Shaping a nanobody against a polyketide cyclase family protein

This site asks a binder to satisfy greasy side chains, charged groups and exposed backbone all at once. Covering hydrophobic surface is usually rewarded, but a polar group stripped of water needs a new partner. The target is a Pseudomonadota protein of the polyketide cyclase/dehydrase and lipid transport family, possibly a single domain of it, and the binder is a 124-residue nanobody.

Target sequence: MQSDYPETFEREMGCTVDEWLGWLPAAIGDHPWVRDGDAVRVNLGAGTLTLEWRPLPPRQIALIRLPRLWVRFAFAGVDADMRRRFMRRFDLYMQRGGG

Starting nanobody: QVQLVESGGGLVQAGDSLTLSCAASGRTGGILAMGWFRQHPGKEREFVASIRRHSGTTYYADSVKGRFTISRDDVKNMVYLQMNSLKPEDTAVYYCAALVQTFVGPISVIRFYWGQGTQVTVSS

In silico complex, binder last:
């Protein structure tokens, strides 16, 4: 069963800003993109994806201190099938740690 | 899902060394950290050591600092606990744990997975 992605959503990542930034190029892949501060804009052909992030206070889970990053995804002019295809690859690379 | 299998436990004398191993299998791509907890008879589980997957940063409980070393093999999805200068107080069941992030569409979920434990007994 394929997952659906709304045009805008937010999620928490268990990583630092530096880890996130290190993983982003591979996760975005061949799509052109530019960074502006704590955000990037990705060109997805007819539309765009804007990613925004900020660090959150770390979480203690059974005495493990886990860094936390809030990330917002905002697609514009990108249909549901393209959002699904992009995010499937993006999440694979993010789950593998920027492989 | 992630499965964890510990090995290397046993009976040793005080002052001896022992190495515990933990093998992770299944959907291991989302592992954020792995580590070891232990449970003394009649007590709650306590943290021993952990290692973050991506940075390799390690953490240790004060009671084991300088004696125990956690390490990893990311290719084999293994984590190890080298236990030196063992004391009777180290007697416990040692559990491997993994902190795992998964994505379900736009949703991120973070969970612990636990092994079944391996007994370490340190005699005087």
């Amino acid at each position: 069963m394929q997952s659906d992605y709304p045009e805008t959503f937010e999620r928490e990542m268990g990583c630092t800003v530096d880890e996130w930034l290190g993983w982003l190029p591979a996760a975005i892949g061949d799509h052109p993109w530019v960074r502006d501060g704590d955000a990037v804009r990705v060109n997805l052909g007819a539309g765009t994806l804007t990613l925004e992030w900020r660090p959150l206070p770390p979480r203690q889970i059974a005495l493990i201190r886990l860094p936390r990053l809030w990330v917002r995804f905002a697609f514009a002019g990108v249909d549901a099938d393209m959002r699904r295809r992009f995010m499937r690859r993006f999440d694979l690379y993010m789950q593998r740690g920027g492989g | 899902q992630v499965q964890l299998v510990e090995s290397g436990g046993g009976l040793v004398q005080a002052g001896d060394s022992l190495t515990l191993s933990c093998a992770a299998s299944g959907r291991t791509g989302g592992i954020l950290a792995m580590g070891w907890f232990r449970q003394h008879p009649g007590k709650e589980r306590e943290f021993v050591a952990s290692i973050r997957r991506h940075s390799g940063t390690t953490y240790y409980a004060d009671s084991v600092k300088g004696r125990f070393t956690i390490s990893r093999d990311d290719v084999k999805n293994m984590v190890y606990l080298q236990m030196n200068s063992l004391k009777p107080e180290d007697t416990a069941v040692y559990y491997c744990a993994a902190l795992v992030q998964t994505f379900v569409g736009p949703i991120s979920v973070i969970r612990f997975y636990w092994g079944q434990g391996t007994q370490v007994t340190v005699s005087s």

Every structure and binding outcome here is computed rather than measured. Numbering runs sequentially along each chain and follows no antibody scheme. Mutations are always in the nanobody, and each candidate is built on the incumbent, the best design so far.

1. Applied to the starting design, Arg52Lys, Leu99Val and Gly105Thr are predicted to be detrimental to binding. In CDR2, Arg52 forms a salt bridge with target Glu19, which lysine loses despite its charge. In CDR3, residue 99 moves from target Ile61 to Leu66, and Thr105 gives up a backbone hydrogen bond to target Arg11 for contact with Tyr5. Either lost polar bond could matter.

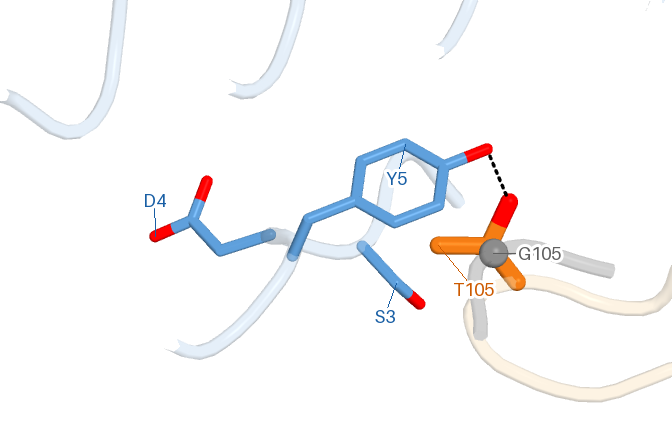
Gly105Thr beside target Ser3, Asp4 and Tyr5, with the old residue in gray, the new in orange and the target's in blue. Here and below, any dashes link polar atoms that lie close in one sampled model; a bond that most other predictions lack is treated as absent in the text.

2. For Gly29Glu, Arg52Met and Gly105Trp, the prediction is strongly unfavorable. The complex cannot be placed reliably, so there are no new contacts to read. Methionine cannot form the salt bridge to target Glu19, and tryptophan may crowd the approach to target Arg11, but both explanations are inferences.

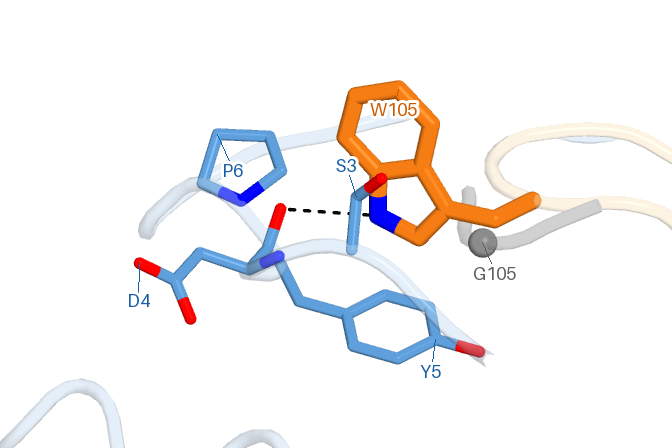
Gly105Trp with target Ser3, Asp4, Tyr5 and Pro6.

3. Incorporating Ser50Val, Leu99Tyr and Val104Glu is expected to boost affinity, and this candidate becomes the incumbent. Val50 lies against target Ile64 as serine did, plausibly a better match for a hydrocarbon neighbor. Tyr99 rests on target Leu66 instead of Ile61, while residue 104 still only grazes target Ser3. The credit cannot be divided among them.

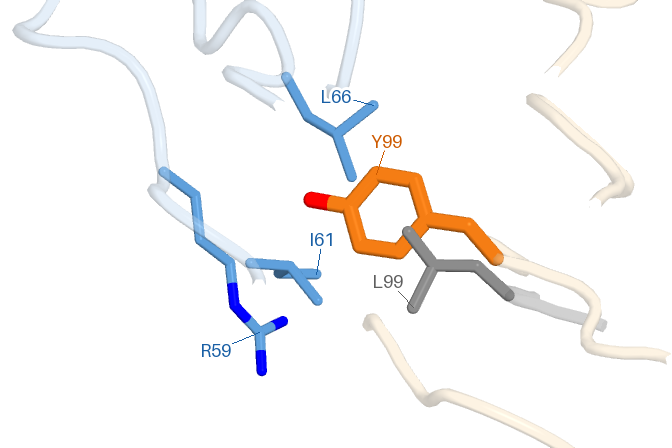
Leu99Tyr with target Arg59, Ile61 and Leu66.

4. Here Val50Ser, Arg52Leu and Gly105Ser are examined, and predicted binding is diminished. Ser50 still meets target Ile64, but Leu52 loses the salt bridge and merely brushes the target from Ile64 to Pro67. Ser105 hydrogen bonds to the backbone of target Asp4 in place of Arg11. The new bond apparently does not repay what is surrendered.

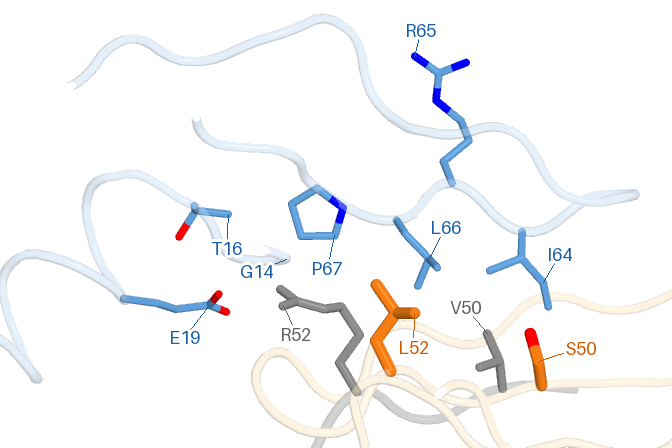
Arg52Leu and Val50Ser with target Glu19, Ile64, Arg65, Leu66 and Pro67.

5. Compared with the incumbent, the Tyr99Phe, Gly105Asn and Ser108Asn variant is predicted to bind far worse. Phe99 spreads over target Ile61, Ile64 and Leu66, which looks reasonable. Asn105, however, trades target Arg11 for the N-terminal residues, and Asn108 leaves Arg11 while keeping a hydrogen bond to the Glu12 backbone. CDR3 seems to be loosening its hold on this strand.

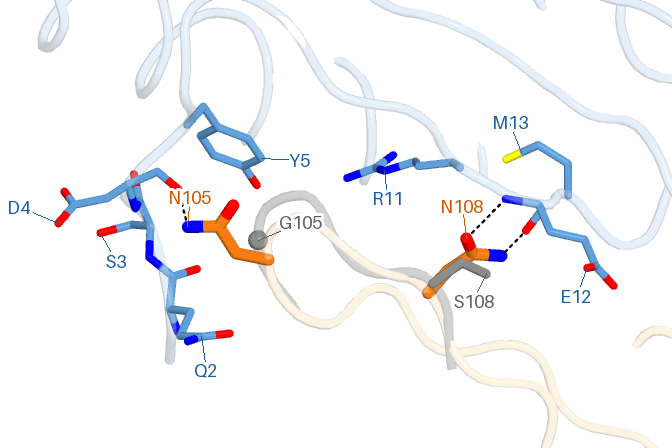
Gly105Asn and Ser108Asn with target Ser3, Asp4, Tyr5, Arg11 and Glu12.

6. Applied to the incumbent, Gln101Ile and Phe103Asp are predicted to be severely detrimental. No trustworthy arrangement of the complex emerges. Gln101 normally hydrogen bonds to the backbone of target Gly14, which an isoleucine side chain cannot do. Phe103 sits between the target's strand, at Arg11 and Met13, and its helix, at Asp91, Met94 and Gln95, where aspartate would face another acid.

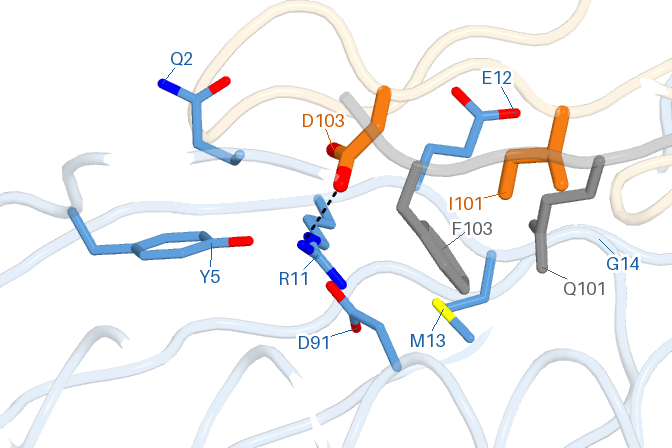
Phe103Asp and Gln101Ile with target Arg11, Met13, Gly14 and Asp91.

7. For Gly30Phe, Thr102Tyr and Phe103Leu, the prediction is essentially no effect, and the incumbent stays. Phe30, in CDR1, reaches target Trp23, Gln95 and Gly97, while Tyr102 finds no lasting partner. Leu103 retains target Arg11 and Asp91 but loses the rest of the ring's contacts. A gain at 30 may offset a loss at 103, or neither may matter much.

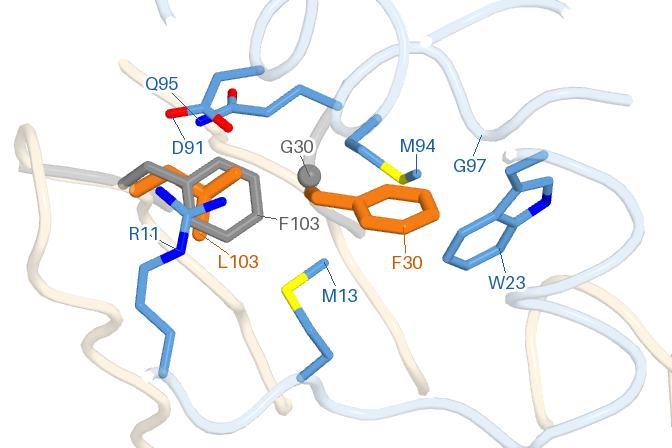
Phe103Leu and Gly30Phe with target Arg11, Trp23, Asp91, Gln95 and Gly97.

8. Incorporating Leu32Val, Arg53Pro and Ser108Asn is expected to reduce affinity sharply. Residue 32 shifts from target Gly14 to Gly99, and Pro53 loses what was only a glancing contact, though it may also distort CDR2. Asn108 again reaches the backbone of target Glu12 but leaves Arg11. Its presence in another large loss makes it suspect without isolating it.

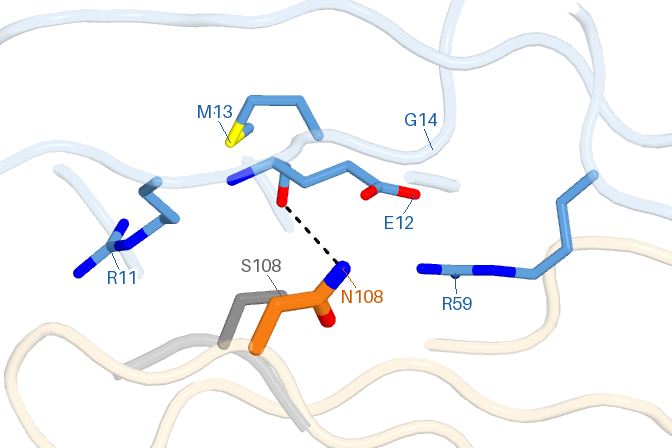
Ser108Asn with target Arg11, Glu12 and Met13.

9. Here Gly30Ile, Leu32Asn and Phe103Asp are examined, and predicted binding is greatly diminished. Ile30 adds packing on target Trp23, Met94 and Gln95, and Asn32 hydrogen bonds to the target's Gly14 backbone. Asp103 gains a salt bridge with target Arg11 but lies close to Asp91. Repulsion there, along with the lost ring packing, probably outweighs the new bonds.

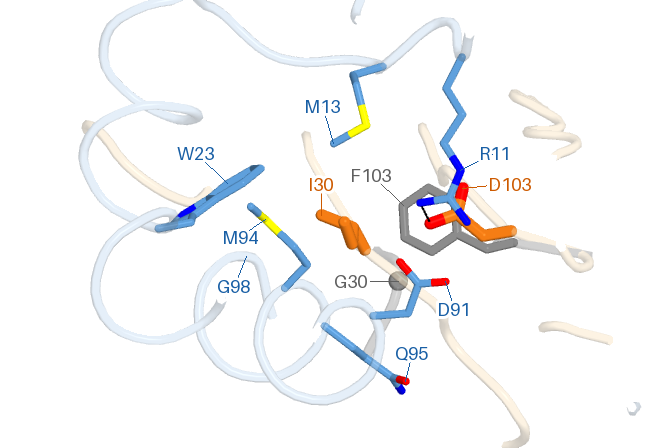
Phe103Asp and Gly30Ile with target Arg11, Trp23, Asp91, Met94 and Gln95.

10. Against the incumbent, the Leu32Ile, Arg53Asn and Tyr99His variant is predicted to bind worse. Ile32 leaves target Gly14, and Asn53 holds nothing consistently. His99 abandons target Leu66 for Ile61, Ala62 and Leu63, bonding to the Leu63 backbone, while the nanobody's Phe47 and Phe112 lose target Ile64 and Ile61 respectively. This hydrophobic stretch appears to be repacked less favorably.

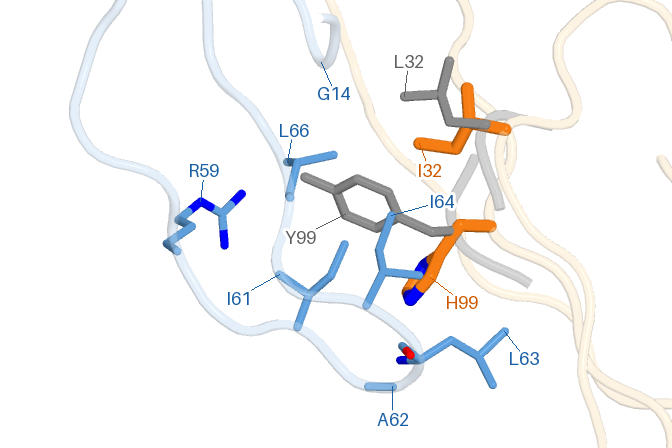
Tyr99His and Leu32Ile with target Gly14, Ile61, Ala62, Leu63 and Leu66.

11. Applied to the incumbent, Gln101Glu, Phe103His and Ile110Ser are predicted to be roughly neutral, so none is retained. Glu101 preserves glutamine's contacts with target Met13 and Gly14, and Ser110 forfeits only marginal ones. His103 stays on target Arg11 and Met13 and hydrogen bonds to Asp91, suggesting that this position accepts polarity when it complements the acid. Ser108 also stops packing against target Arg11, so that loss alone is unlikely to explain the Asn108 results.

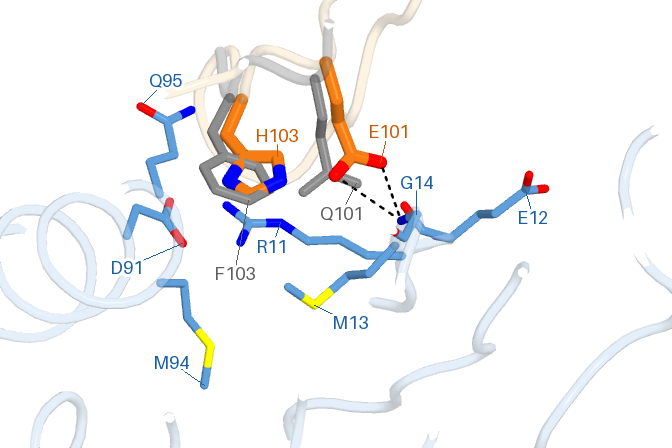
Phe103His and Gln101Glu with target Arg11, Met13, Gly14 and Asp91.

12. For His54Phe and Ile110Pro, the prediction is favorable, and this candidate takes over as incumbent. Phe54 keeps histidine's contact with target Trp23 and extends to Arg96 and Gly97. Pro110 settles on target Glu12 and Gly14, and new hydrogen bonds join the nanobody's Gln101 to the Glu12 backbone and the Pro106 backbone to target Arg11. Proline may brace CDR3 along the strand, though the more hydrophobic ring at 54 could equally contribute.

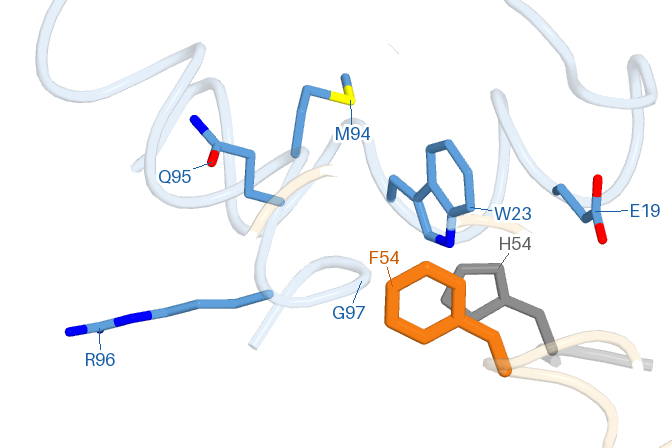
His54Phe with target Glu19, Trp23, Arg96 and Gly97.

13. Incorporating Gly29Ala, Arg53Tyr and Ser108Asn is expected to cut affinity substantially. Ala29 gains contact with target Gln95, but Tyr53 loses the hydrogen bond that arginine makes to that residue's backbone in the incumbent. Asn108 keeps serine's main-chain pairing with target Glu12 yet once more leaves Arg11, and Pro110 lifts off target Gly14. Asparagine may simply fit poorly beside the strand.

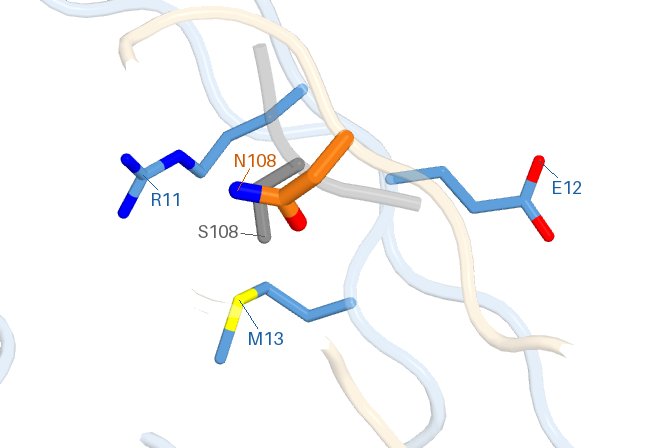
Ser108Asn with target Arg11, Glu12 and Met13.

14. Here Phe54Ile, Tyr99Asn and Gly105Ala are examined, and predicted binding is diminished. Ile54 only skims target Trp23, and Asn99 lacks the hydrogen bond that tyrosine now makes to target Arg59. The nanobody shifts on the target: Ala105 bonds to Gln2 instead of Arg11, and Pro106 loses its seat on target Tyr5, Pro6 and Phe9. Even a methyl group at 105 may be too much.

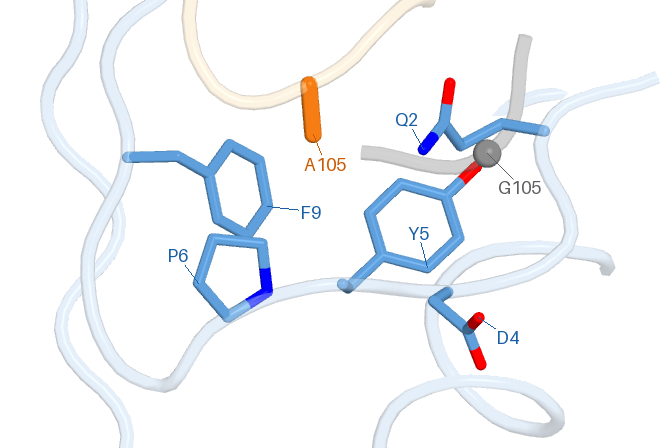
Gly105Ala with target Gln2, Tyr5, Pro6 and Phe9, the old binder superimposed on the new pose.

15. Set beside the incumbent, the Tyr99Leu, Ile107Glu and Pro110Val variant is predicted to bind worse. Leu99 covers target Ile61 and Leu66 but cannot hydrogen bond to Arg59. Val110 loses proline's hold on target Glu12 and Gly14, and Glu107 hardly engages target Arg11 despite the opposite charge. The result is consistent with useful roles for both tyrosine and proline.

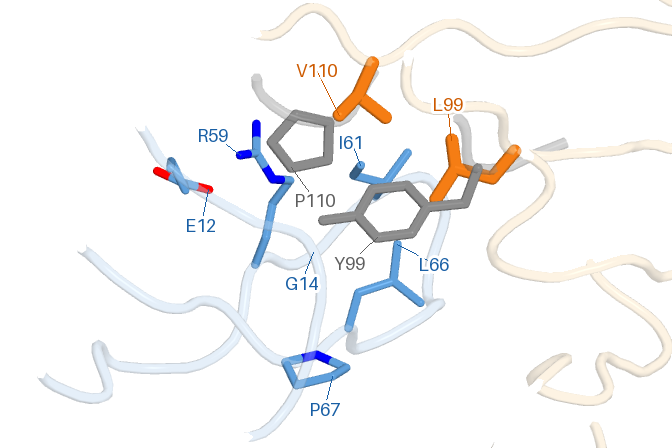
Tyr99Leu and Pro110Val with target Glu12, Gly14, Arg59, Ile61 and Leu66.

16. Applied to the incumbent, Leu32Ile and Arg52Thr are predicted to be detrimental. Ile32 meets target Gly14 just as leucine does, whereas Thr52 loses both the salt bridge to target Glu19 and the packing on Pro67. Neighboring Arg53 and Phe54 shed contacts too. Losing arginine's reach and charge is the likelier cause, although isoleucine is not cleared.

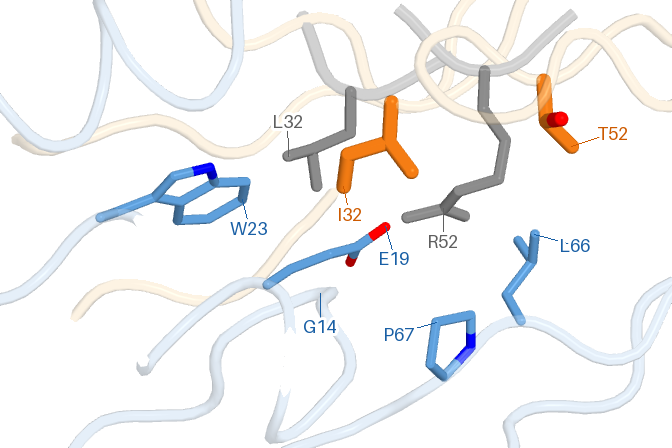
Arg52Thr and Leu32Ile with target Gly14, Glu19 and Pro67.

17. For Gly30Ala, Val109Lys and Phe112Trp, the prediction is favorable, making this the new incumbent. Ala30 rests against target Gln95, and Trp112 covers target Ile61 and Leu66 as phenylalanine did, perhaps more fully. Lys109 only brushes target Glu12, with no salt bridge. The nanobody's Tyr59 gains a hydrogen bond to the target's Arg65 backbone, but other contacts are lost, and the structure singles out no cause.

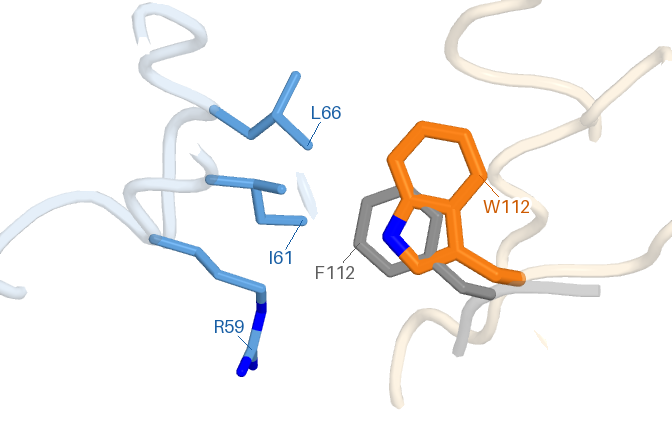
Phe112Trp with target Arg59, Ile61 and Leu66.

Candidate 17 is the best design overall, with a confidently modelled interface and far better predicted binding than the start. It carries Gly30Ala, Ser50Val, His54Phe, Leu99Tyr, Val104Glu, Val109Lys, Ile110Pro and Phe112Trp.

Final nanobody: QVQLVESGGGLVQAGDSLTLSCAASGRTGAILAMGWFRQHPGKEREFVAVIRRFSGTTYYADSVKGRFTISRDDVKNMVYLQMNSLKPEDTAVYYCAAYVQTFEGPISKPRWYWGQGTQVTVSS

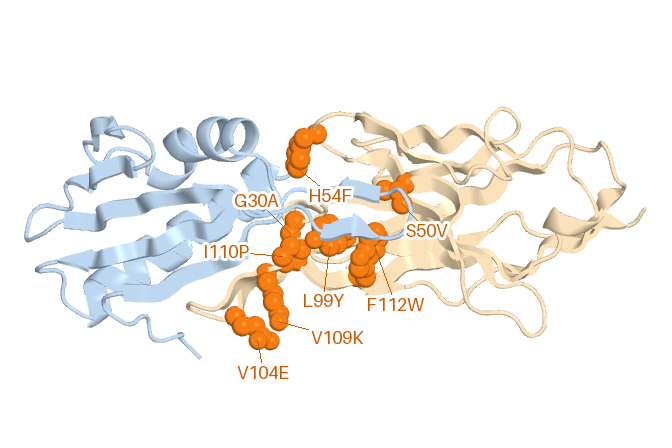
The final complex, with the target in pale blue, the nanobody in pale orange and side chains that differ from the start as orange spheres.

The predictions favor a CDR3 that lies closely along the target's strand and adjoining loop from Arg11 to Gly14. That means glycine at 105 and serine at 108 for backbone hydrogen bonds, proline at 106 and 110, and a polar side chain such as glutamine at 101. Position 103 suits phenylalanine, with leucine or histidine apparently tolerated.

On the target's hydrophobic stretch from Ile61 to Leu66, they favor the nanobody's Phe47, Val50 and Trp112, together with Tyr99, whose hydroxyl can also reach target Arg59. CDR2 does best with Arg52 paired to target Glu19 and an aromatic ring at 54 against target Trp23.

The changes to avoid are any side chain at 105, replacement of Arg52, asparagine at 108 and aspartate at 103, next to target Asp91. Each recurs only in candidates predicted to bind worse, though always alongside other mutations, so the pattern is firmer than the case against any single substitution.